The target is an XRE family transcriptional regulator from Campylobacterota: MPSKYTDDSLEEFHRRIGLNVKLAREQKGITQLELSNMLGYKSVSVVSKAELCIERKYFGIDHLYQIAKVLDIDICDLIRTD

The starting antibody Fv, numbered sequentially along each chain, is: VH: QVQLQESGPGLVAPSQSLSITCTVSGFSLTSYGVNWVRQPPGKGLEWLGMILLNGNTFYNSALKSRLSISKDNSKSQVFLKMNSLHTDDTARYYCARAGPYGMVYWGQGTTVTVSS VL: DIVLTQSPASLSASVGETVTITCRASGNVDDQLAWYQQKQGKSPQLLVYYASSLADGVPSRFSGSGSGTQYSLKINSLQPDDFGSYYCQHMYSLPVTFGGGTKLEIK

In silico complex, binder last:
Amino acid sequence: MPSKYTDDSLEEFHRRIGLNVKLAREQKGITQLELSNMLGYKSVSVVSKAELCIERKYFGIDHLYQIAKVLDIDICDLIRTD
Amino acid sequence: QVQLQESGPGLVAPSQSLSITCTVSGFSLTSYGVNWVRQPPGKGLEWLGMILLNGNTFYNSALKSRLSISKDNSKSQVFLKMNSLHTDDTARYYCARAGPYGMVYWGQGTTVTVSS
Amino acid sequence: DIVLTQSPASLSASVGETVTITCRASGNVDDQLAWYQQKQGKSPQLLVYYASSLADGVPSRFSGSGSGTQYSLKINSLQPDDFGSYYCQHMYSLPVTFGGGTKLEIK
Repeated sequence: MPSKYTDDSLEEFHRRIGLNVKLAREQKGITQLELSNMLGYKSVSVVSKAELCIERKYFGIDHLYQIAKVLDIDICDLIRTD
Repeated sequence: QVQLQESGPGLVAPSQSLSITCTVSGFSLTSYGVNWVRQPPGKGLEWLGMILLNGNTFYNSALKSRLSISKDNSKSQVFLKMNSLHTDDTARYYCARAGPYGMVYWGQGTTVTVSS
Repeated sequence: DIVLTQSPASLSASVGETVTITCRASGNVDDQLAWYQQKQGKSPQLLVYYASSLADGVPSRFSGSGSGTQYSLKINSLQPDDFGSYYCQHMYSLPVTFGGGTKLEIK
């Protein structure tokens, strides 16, 4: 029987990061599609799922680096949970 | 107060070029992109393209060969140019600010008639 | 390109009725769907974004729903001010596209 990932604290950590990206993006007036294109994607799928952690899709470290660069913000503001 | 206002030629002959200026106020073109949308008389909305805050442009696939969007950040102006006009290009042309939720702020639009 | 097909193309309804307008996408748009209202002679106004979120100032009698390729706009207790045209639009991928529109006429 395969295990499922059920660590609620880690899932909450990812949800917080997704929310931080969403809020930073919205504060900069950028759509999910615009951000996706600036990150080199053709559709919103990666950004939209990772902002909400849908299907256990999360932003990776490389994503957060690129997002911080594109939005001209401190990467620590994307990771901070409090 | 966020405002957008389109200014265009009104009447243009077929085969000529269309130039429309969108003048914006209440926000910076370095902070927000701008969409262009048109609406032929009695018909629906058609997205033409957009320019992002960093200057990247994207166009409607069917019209891409005839469209050019540019801007001047210091003048708060966005420009739409369409070449090789047809009578089917008769429409009301809008600019609208891109936003995180969609296009909340629109200009009043300017009517362009393509006729001999 | 993703094509959005709205139905019906037009409808008439009385004040106080509930109407539903549908928007079918030719491919998954993953809730990246907005609804716009356009009153005659006016610029479009955003009503709904992300399939079901109401834009600021939009009355709660408007609601959006759906997922994947099938989306709907519902207007409860239709008011005289609600007549006009309604358009869906996706923001899933470039190019973005509008649906063909639905004209709502009040009897």

All structures and binding effects here come from computation, not from measurement.

## Round 1: H:P100V

The binder is altered by H:P100V, and its predicted grip on the target loosens. (H: and L: mark the binder's heavy and light chains; target residues have no prefix.) H:P100, in CDR-H3, rests against E26 and G29, whereas the valine variant cannot be placed reliably on the target. Proline restricts the backbone, so it may hold this loop in a shape that fits. The starting design remains the reference, meaning the best design so far.

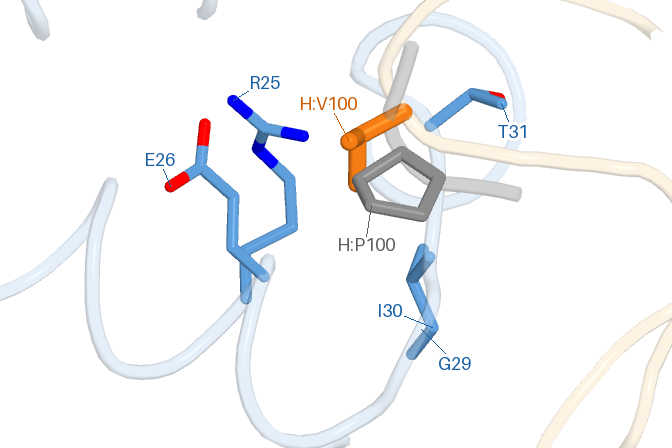
H:P100V near R25, E26 and G29, with the old side chain in gray, the new one in orange and target residues in blue. These views use one predicted model apiece and draw its polar contacts as dashes; the text follows the consensus of the predictions, so the two can differ.

## Round 2: H:L52G, H:L53R and L:Y92W

Together, H:L52G, H:L53R and L:Y92W are predicted to make the binder less potent than the reference. In CDR-H2, H:L52 lies against E34, and H:L53 against I30 and M38. In CDR-L3, L:Y92 covers S43 and V44 and forms a backbone-to-backbone hydrogen bond with V44.

The variant has no dependable bound structure. Removing one leucine side chain and putting a charge beside nonpolar I30 and M38 could both be costly, but neither can be separated from the tryptophan's effect.

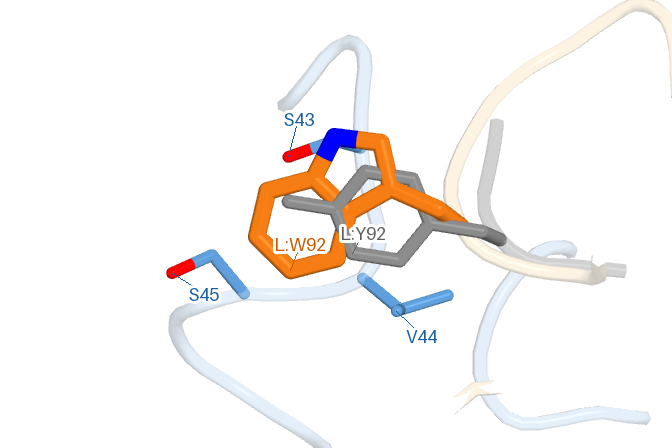
L:Y92W beside S43, V44 and S45.

## Round 3: H:N54V and L:Y50D

According to the prediction, the variant with H:N54V and L:Y50D binds worse than the reference. Both original residues are peripheral: H:N54 in CDR-H2 grazes M38, and L:Y50 in CDR-L2 grazes R25 and Q32. The variant's placement is uncertain, and such light contacts do not explain the loss.

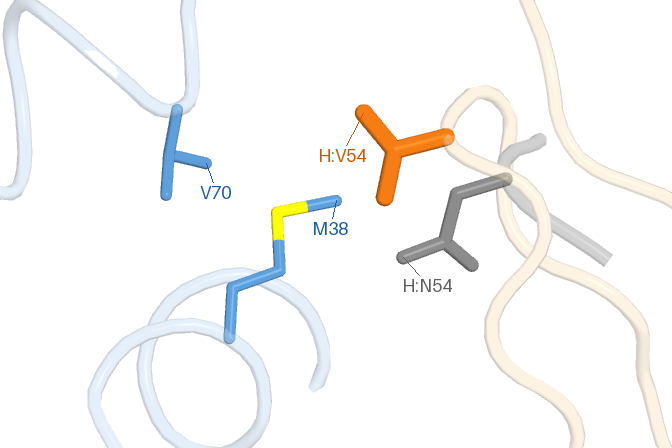
H:N54V with M38 and V70.

## Round 4: H:S31D, H:L52I and L:Y92S

If H:S31D, H:L52I and L:Y92S are made, the binder is expected to bind about equally well. In CDR-H1, H:S31 skims K28 and G29, and the aspartate skims K28 and I30. H:I52 meets E34 just as leucine does. L:S92 gives up the tyrosine's packing on S43 and V44 but keeps the backbone hydrogen bond, which needs no aromatic ring.

Elsewhere, H:N56 gains a hydrogen bond to N37 and L:M91 settles against T31, so gains may be offsetting losses. None of these replacements is kept.

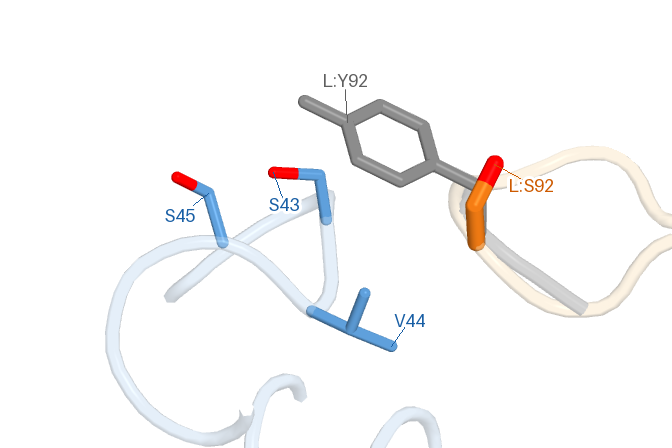
L:Y92S next to S43, V44 and S45.

## Round 5: H:S31G

The H:S31G variant's predicted affinity stays roughly level with the reference. Serine's faint contact with K28 and G29 becomes an equally faint one with K28 and I30. This side chain seems to contribute little, and the reference keeps its serine.

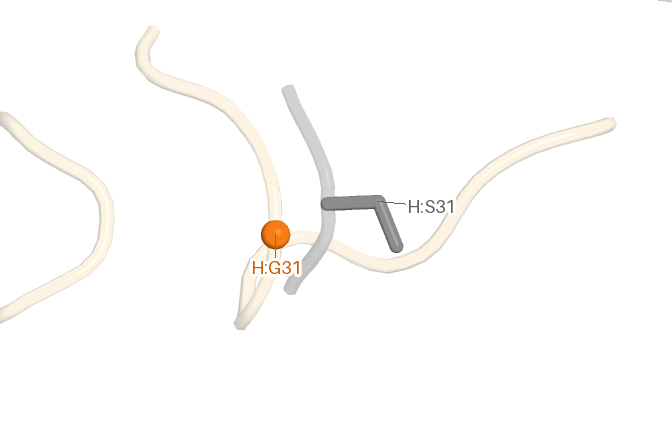
H:S31G, with no target residue close enough to be drawn.

## Round 6: H:L52K

The binder is modified through H:L52K, and its computed affinity falls. Leucine lies against E34, while the lysine variant finds no convincing bound arrangement. A nearby glutamate does not guarantee a useful salt bridge. Lysine has to reach the carboxylate with good geometry and pay for shedding water, so this position may be better served by nonpolar packing.

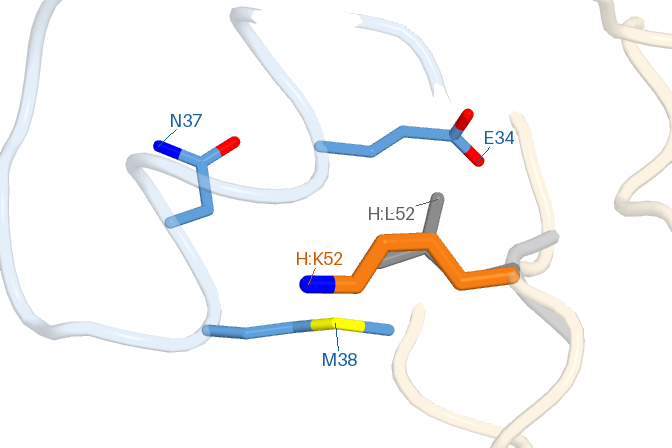
H:L52K among E34, N37 and M38.

## Round 7: H:G33V, H:Y101R and L:M91D

The binder receives H:G33V, H:Y101R and L:M91D, and its modelled grip weakens. In the reference, H:G33 in CDR-H1 has no consistent partner, L:M91 in CDR-L3 brushes L33 and V44, and H:Y101 in CDR-H3 both hydrogen-bonds to E26 and leans on it. Losing that tyrosine is a plausible cause, but with simultaneous replacements and no trustworthy structure, the blame cannot be assigned.

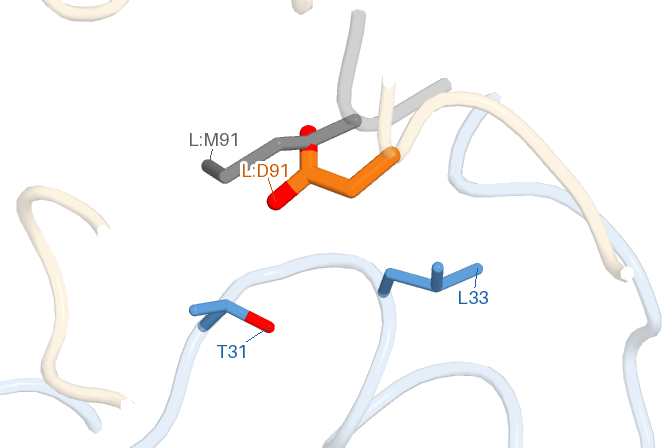
L:M91D near T31 and L33.

## Round 8: H:L52F and L:D30E

H:L52F with L:D30E is predicted to render the binder more potent than the reference. The phenylalanine keeps leucine's contact with E34 and extends to N37, about a turn along the same helix. In CDR-L1, L:D30 only brushes S48 and K49, while the longer glutamate hydrogen-bonds to S45. Either the broader ring or the added reach could account for the gain. Both replacements enter the new reference.

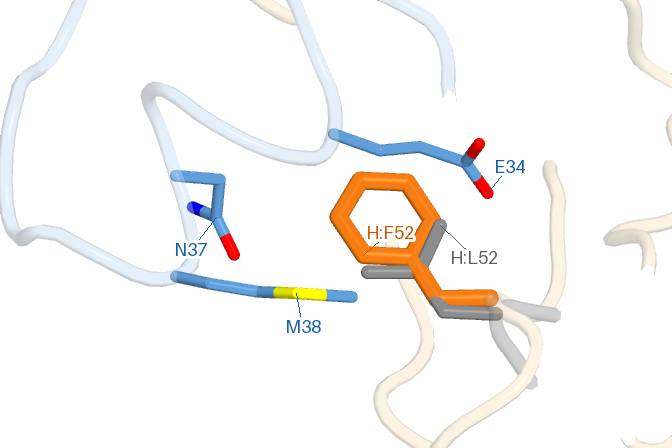
H:L52F with E34, N37 and M38.

## Round 9: L:M91H

By the prediction, the L:M91H variant binds much like the reference. Histidine, like methionine, makes only glancing contact with L33 and V44. The position apparently accepts a more polar side chain, but the replacement is not carried forward.

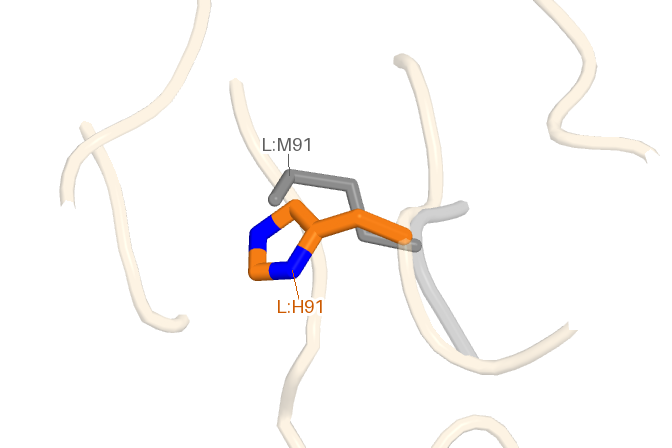
L:M91H, with no target residue near enough to appear.

## Round 10: L:Y92F

If L:Y92F is made, the binder is expected to bind about as well as before. Phenylalanine preserves the packing against S43 and V44 and the backbone hydrogen bond with V44. The tyrosine hydroxyl therefore looks dispensable, though the reference is left as it is.

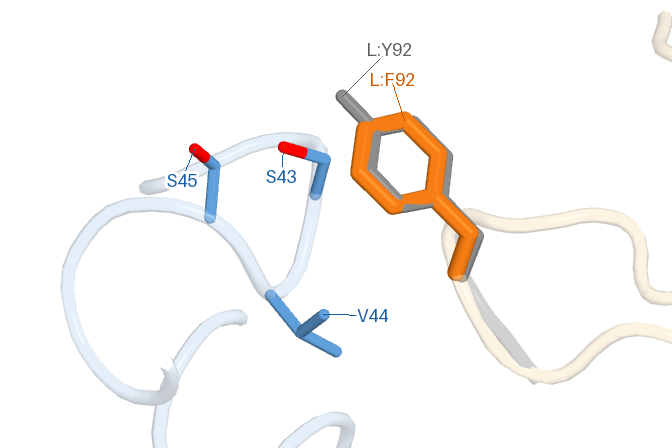
L:Y92F alongside S43, V44 and S45.

## Round 11: L:E30H and L:S93I

With L:E30H and L:S93I, predicted affinity sinks far below the reference. Beforehand, L:E30 hydrogen-bonds to S45 and L:S93 in CDR-L3 sits against S43; afterwards, no reliable complex emerges. A bulky, branched isoleucine might crowd the neighboring backbone pairing between L:Y92 and V44, although the histidine could also contribute.

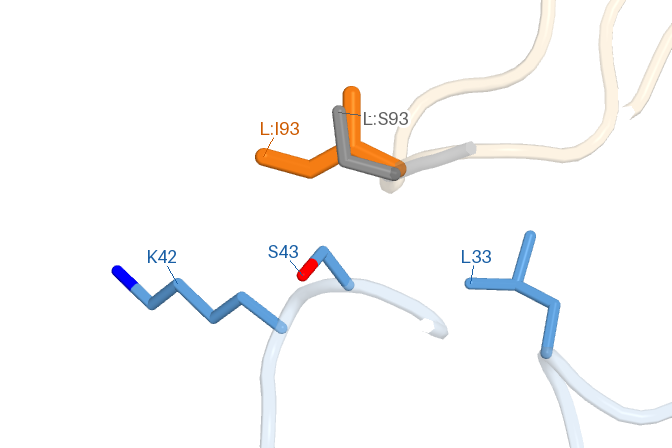
L:S93I near L33, K42 and S43.

## Round 12: L:E30D and L:M91E

The binder is changed through L:E30D and L:M91E, and its computed affinity rises. Returning to L:D30 trades the S45 hydrogen bond for light contact with S45, S48 and K49. L:E91 grazes L33 and V44 as methionine does, plus T31, and its neighbor L:Y92 gains packing against S45.

These small shifts do not clearly explain the improvement, but they suggest the S45 hydrogen bond is not essential. This variant becomes the reference, differing from the start by H:L52F and L:M91E.

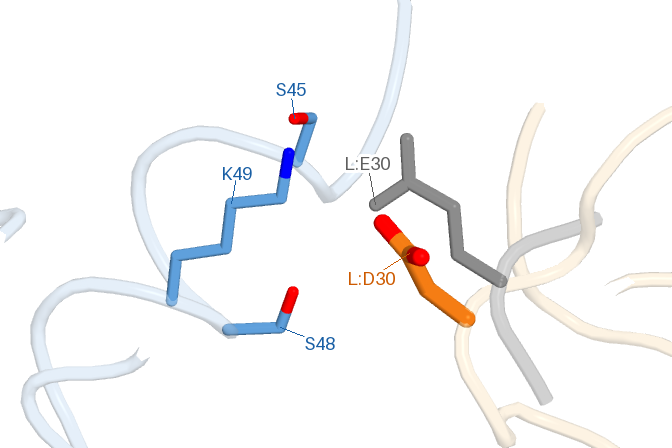
L:E30D with S45, S48 and K49.

## Round 13: H:F52L, L:E91L and L:L94P

The binder is altered by H:F52L, L:E91L and L:L94P, and its predicted hold becomes far weaker. In the reference, H:F52 spans E34 and N37, L:E91 lightly meets T31, L33 and V44, and L:L94 in CDR-L3 rests on L33. The variant cannot be positioned with confidence, so contacts cannot tell us which replacement is responsible.

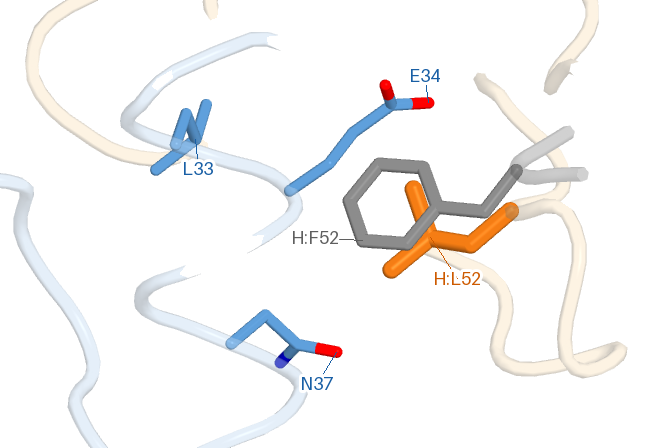
H:F52L beside L33, E34 and N37.

## Round 14: H:G33A, H:F52L and L:L94P

The combination of H:G33A, H:F52L and L:L94P is modelled as more potent than the reference. Alanine's methyl group presses on E34, which glycine hardly reaches. H:L52 now lies against N37 and M38 in place of phenylalanine's E34 and N37, and L:P94 keeps the L33 contact while adding N37 and K42. H:Y32 in CDR-H1 also gains a hydrogen bond to the K28 backbone and packing against K28 and I30. In exchange, H:L53 loses its packing on I30, and L:Y92 on S45.

Round 13 shares H:F52L and L:L94P, so the very different result comes from adding H:A33, retaining L:E91, or both. All three replacements are carried forward.

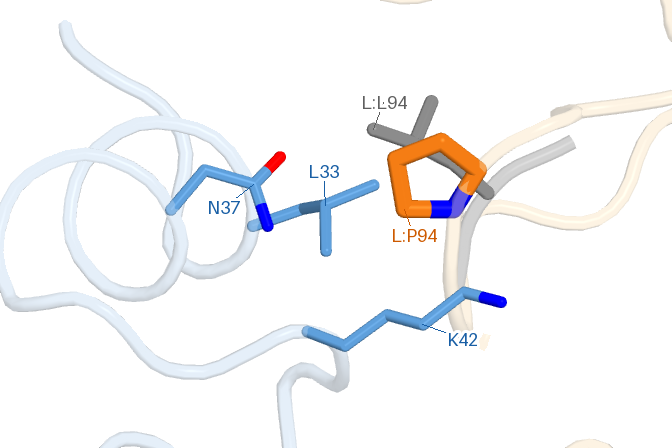
L:L94P among L33, N37 and K42.

## Round 15: H:Y101E

According to the prediction, the H:Y101E variant binds far worse than the reference. Tyrosine hydrogen-bonds to E26 and lies against it, whereas glutamate holds no lasting target contact. The likely reason is that it removes both the ring and the hydrogen-bond donor while bringing a negative charge toward another. H:Y32 also loses its hold on K28 and I30, and new contacts from H:N56 to N37 and L:Y92 to S45 do not compensate.

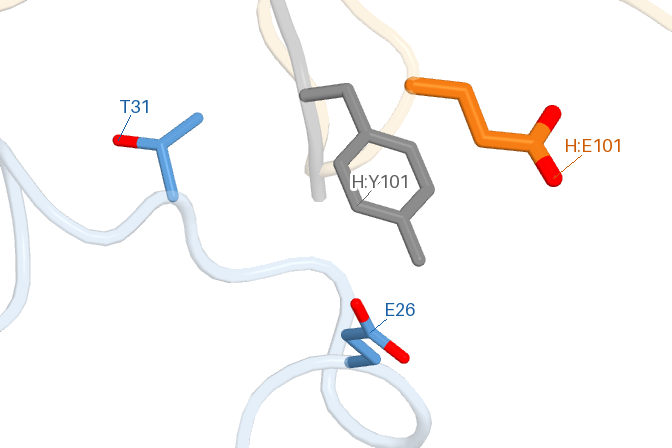
H:Y101E with E26 and T31.

## Round 16: H:Y32H

If H:Y32H is made, the binder is expected to bind better. Histidine keeps the hydrogen bond to the K28 backbone but drops tyrosine's packing against K28, G29 and I30, so the contacts alone do not explain the gain. Perhaps the smaller polar ring makes that bond at the helix end with less strain. H:Y32H joins the reference.

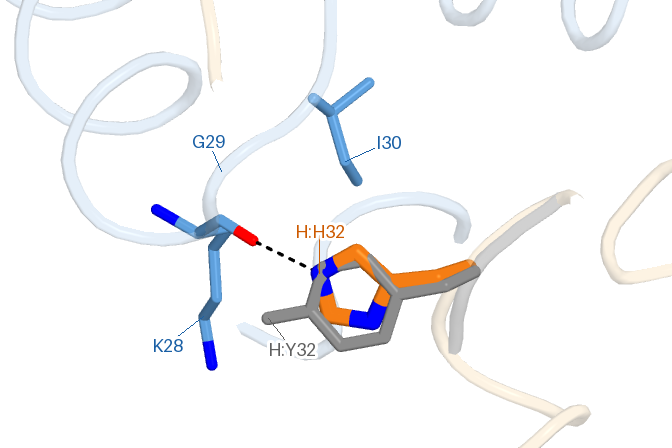
H:Y32H next to K28, G29 and I30.

## Round 17: L:E91K

The L:E91K variant's computed affinity drops far below the reference. Both side chains only skim T31, L33 and V44, so direct contacts offer no explanation. Charge may matter here: methionine and histidine perform alike, glutamate arrives in an improved design, and lysine does badly. Aspartate and leucine appear only in losing combinations, which leaves their own effects unknown.

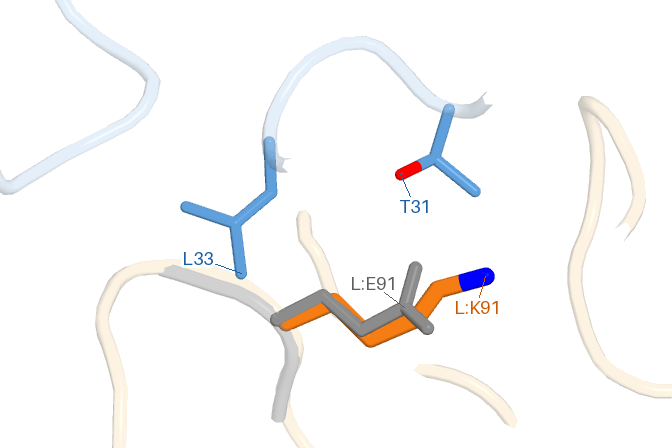
L:E91K near T31 and L33.

## Round 18: H:P100I, L:Q32E and L:P94L

The binder is modified through H:P100I, L:Q32E and L:P94L, and its predicted affinity falls sharply. H:I100 still meets E26 but lacks proline's contact with G29 and the hydrogen bond its backbone makes to R25 in the reference. In CDR-L1, L:E32 rests on V44 as glutamine does. L:L94 keeps L33 and N37 and swaps packing on K42 for a backbone hydrogen bond with it.

Elsewhere, H:Y101 no longer packs against E26, nor L:S93 against K42. A disturbed CDR-H3 would agree with round 1, though the light-chain replacements may share the blame.

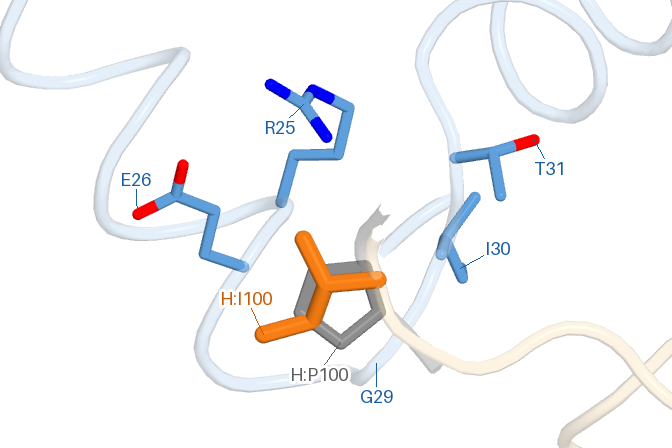
H:P100I with R25, E26 and G29.

## The best design and what the target favors

The best design is the reference from round 16, which carries H:Y32H, H:G33A, L:M91E and L:L94P. It is predicted to bind far better than the start, with a confidently modelled interface.

Its sequence is: VH: QVQLQESGPGLVAPSQSLSITCTVSGFSLTSHAVNWVRQPPGKGLEWLGMILLNGNTFYNSALKSRLSISKDNSKSQVFLKMNSLHTDDTARYYCARAGPYGMVYWGQGTTVTVSS VL: DIVLTQSPASLSASVGETVTITCRASGNVDDQLAWYQQKQGKSPQLLVYYASSLADGVPSRFSGSGSGTQYSLKINSLQPDDFGSYYCQHEYSPPVTFGGGTKLEIK

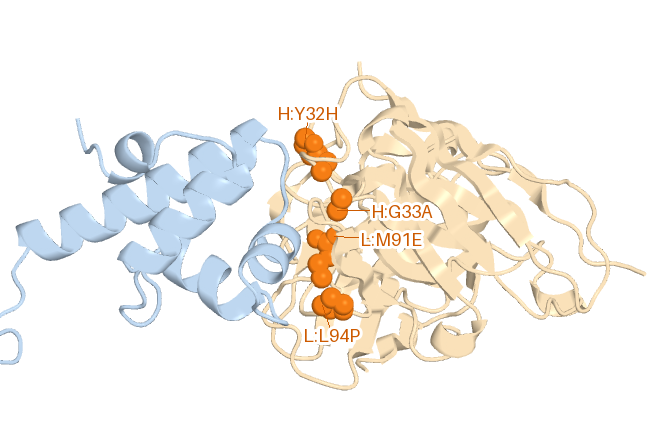
The whole final complex, with the target in pale blue, the binder in pale orange and side chains that differ from the start as orange spheres.

Around R25 to G29, the predictions favor H:P100, probably for loop shape, H:Y101 to offer E26 a ring and a hydrogen-bond donor, and H:H32 to bond with the K28 backbone. Along the helix face of E34, N37 and M38, they favor mostly nonpolar packing from a small H:A33 together with H:L52, H:L53 and H:F58. Isoleucine or phenylalanine also appears acceptable in place of H:L52.

On the light chain, L:Y92 pairs its backbone with V44, and phenylalanine serves equally well there. L:Q32 also rests on V44, a small L:S93 fits against K42 and S43, and L:P94 spans L33, N37 and K42. Glutamate is favored at L:91 despite its slight contact, although it, H:A33 and L:P94 were each introduced alongside other replacements.

The clearest things to avoid are lysine at H:52 or L:91, glutamate at H:101 and valine in place of H:P100. Isoleucine at H:100 or L:93 is also suspect, on the weaker evidence of combined replacements.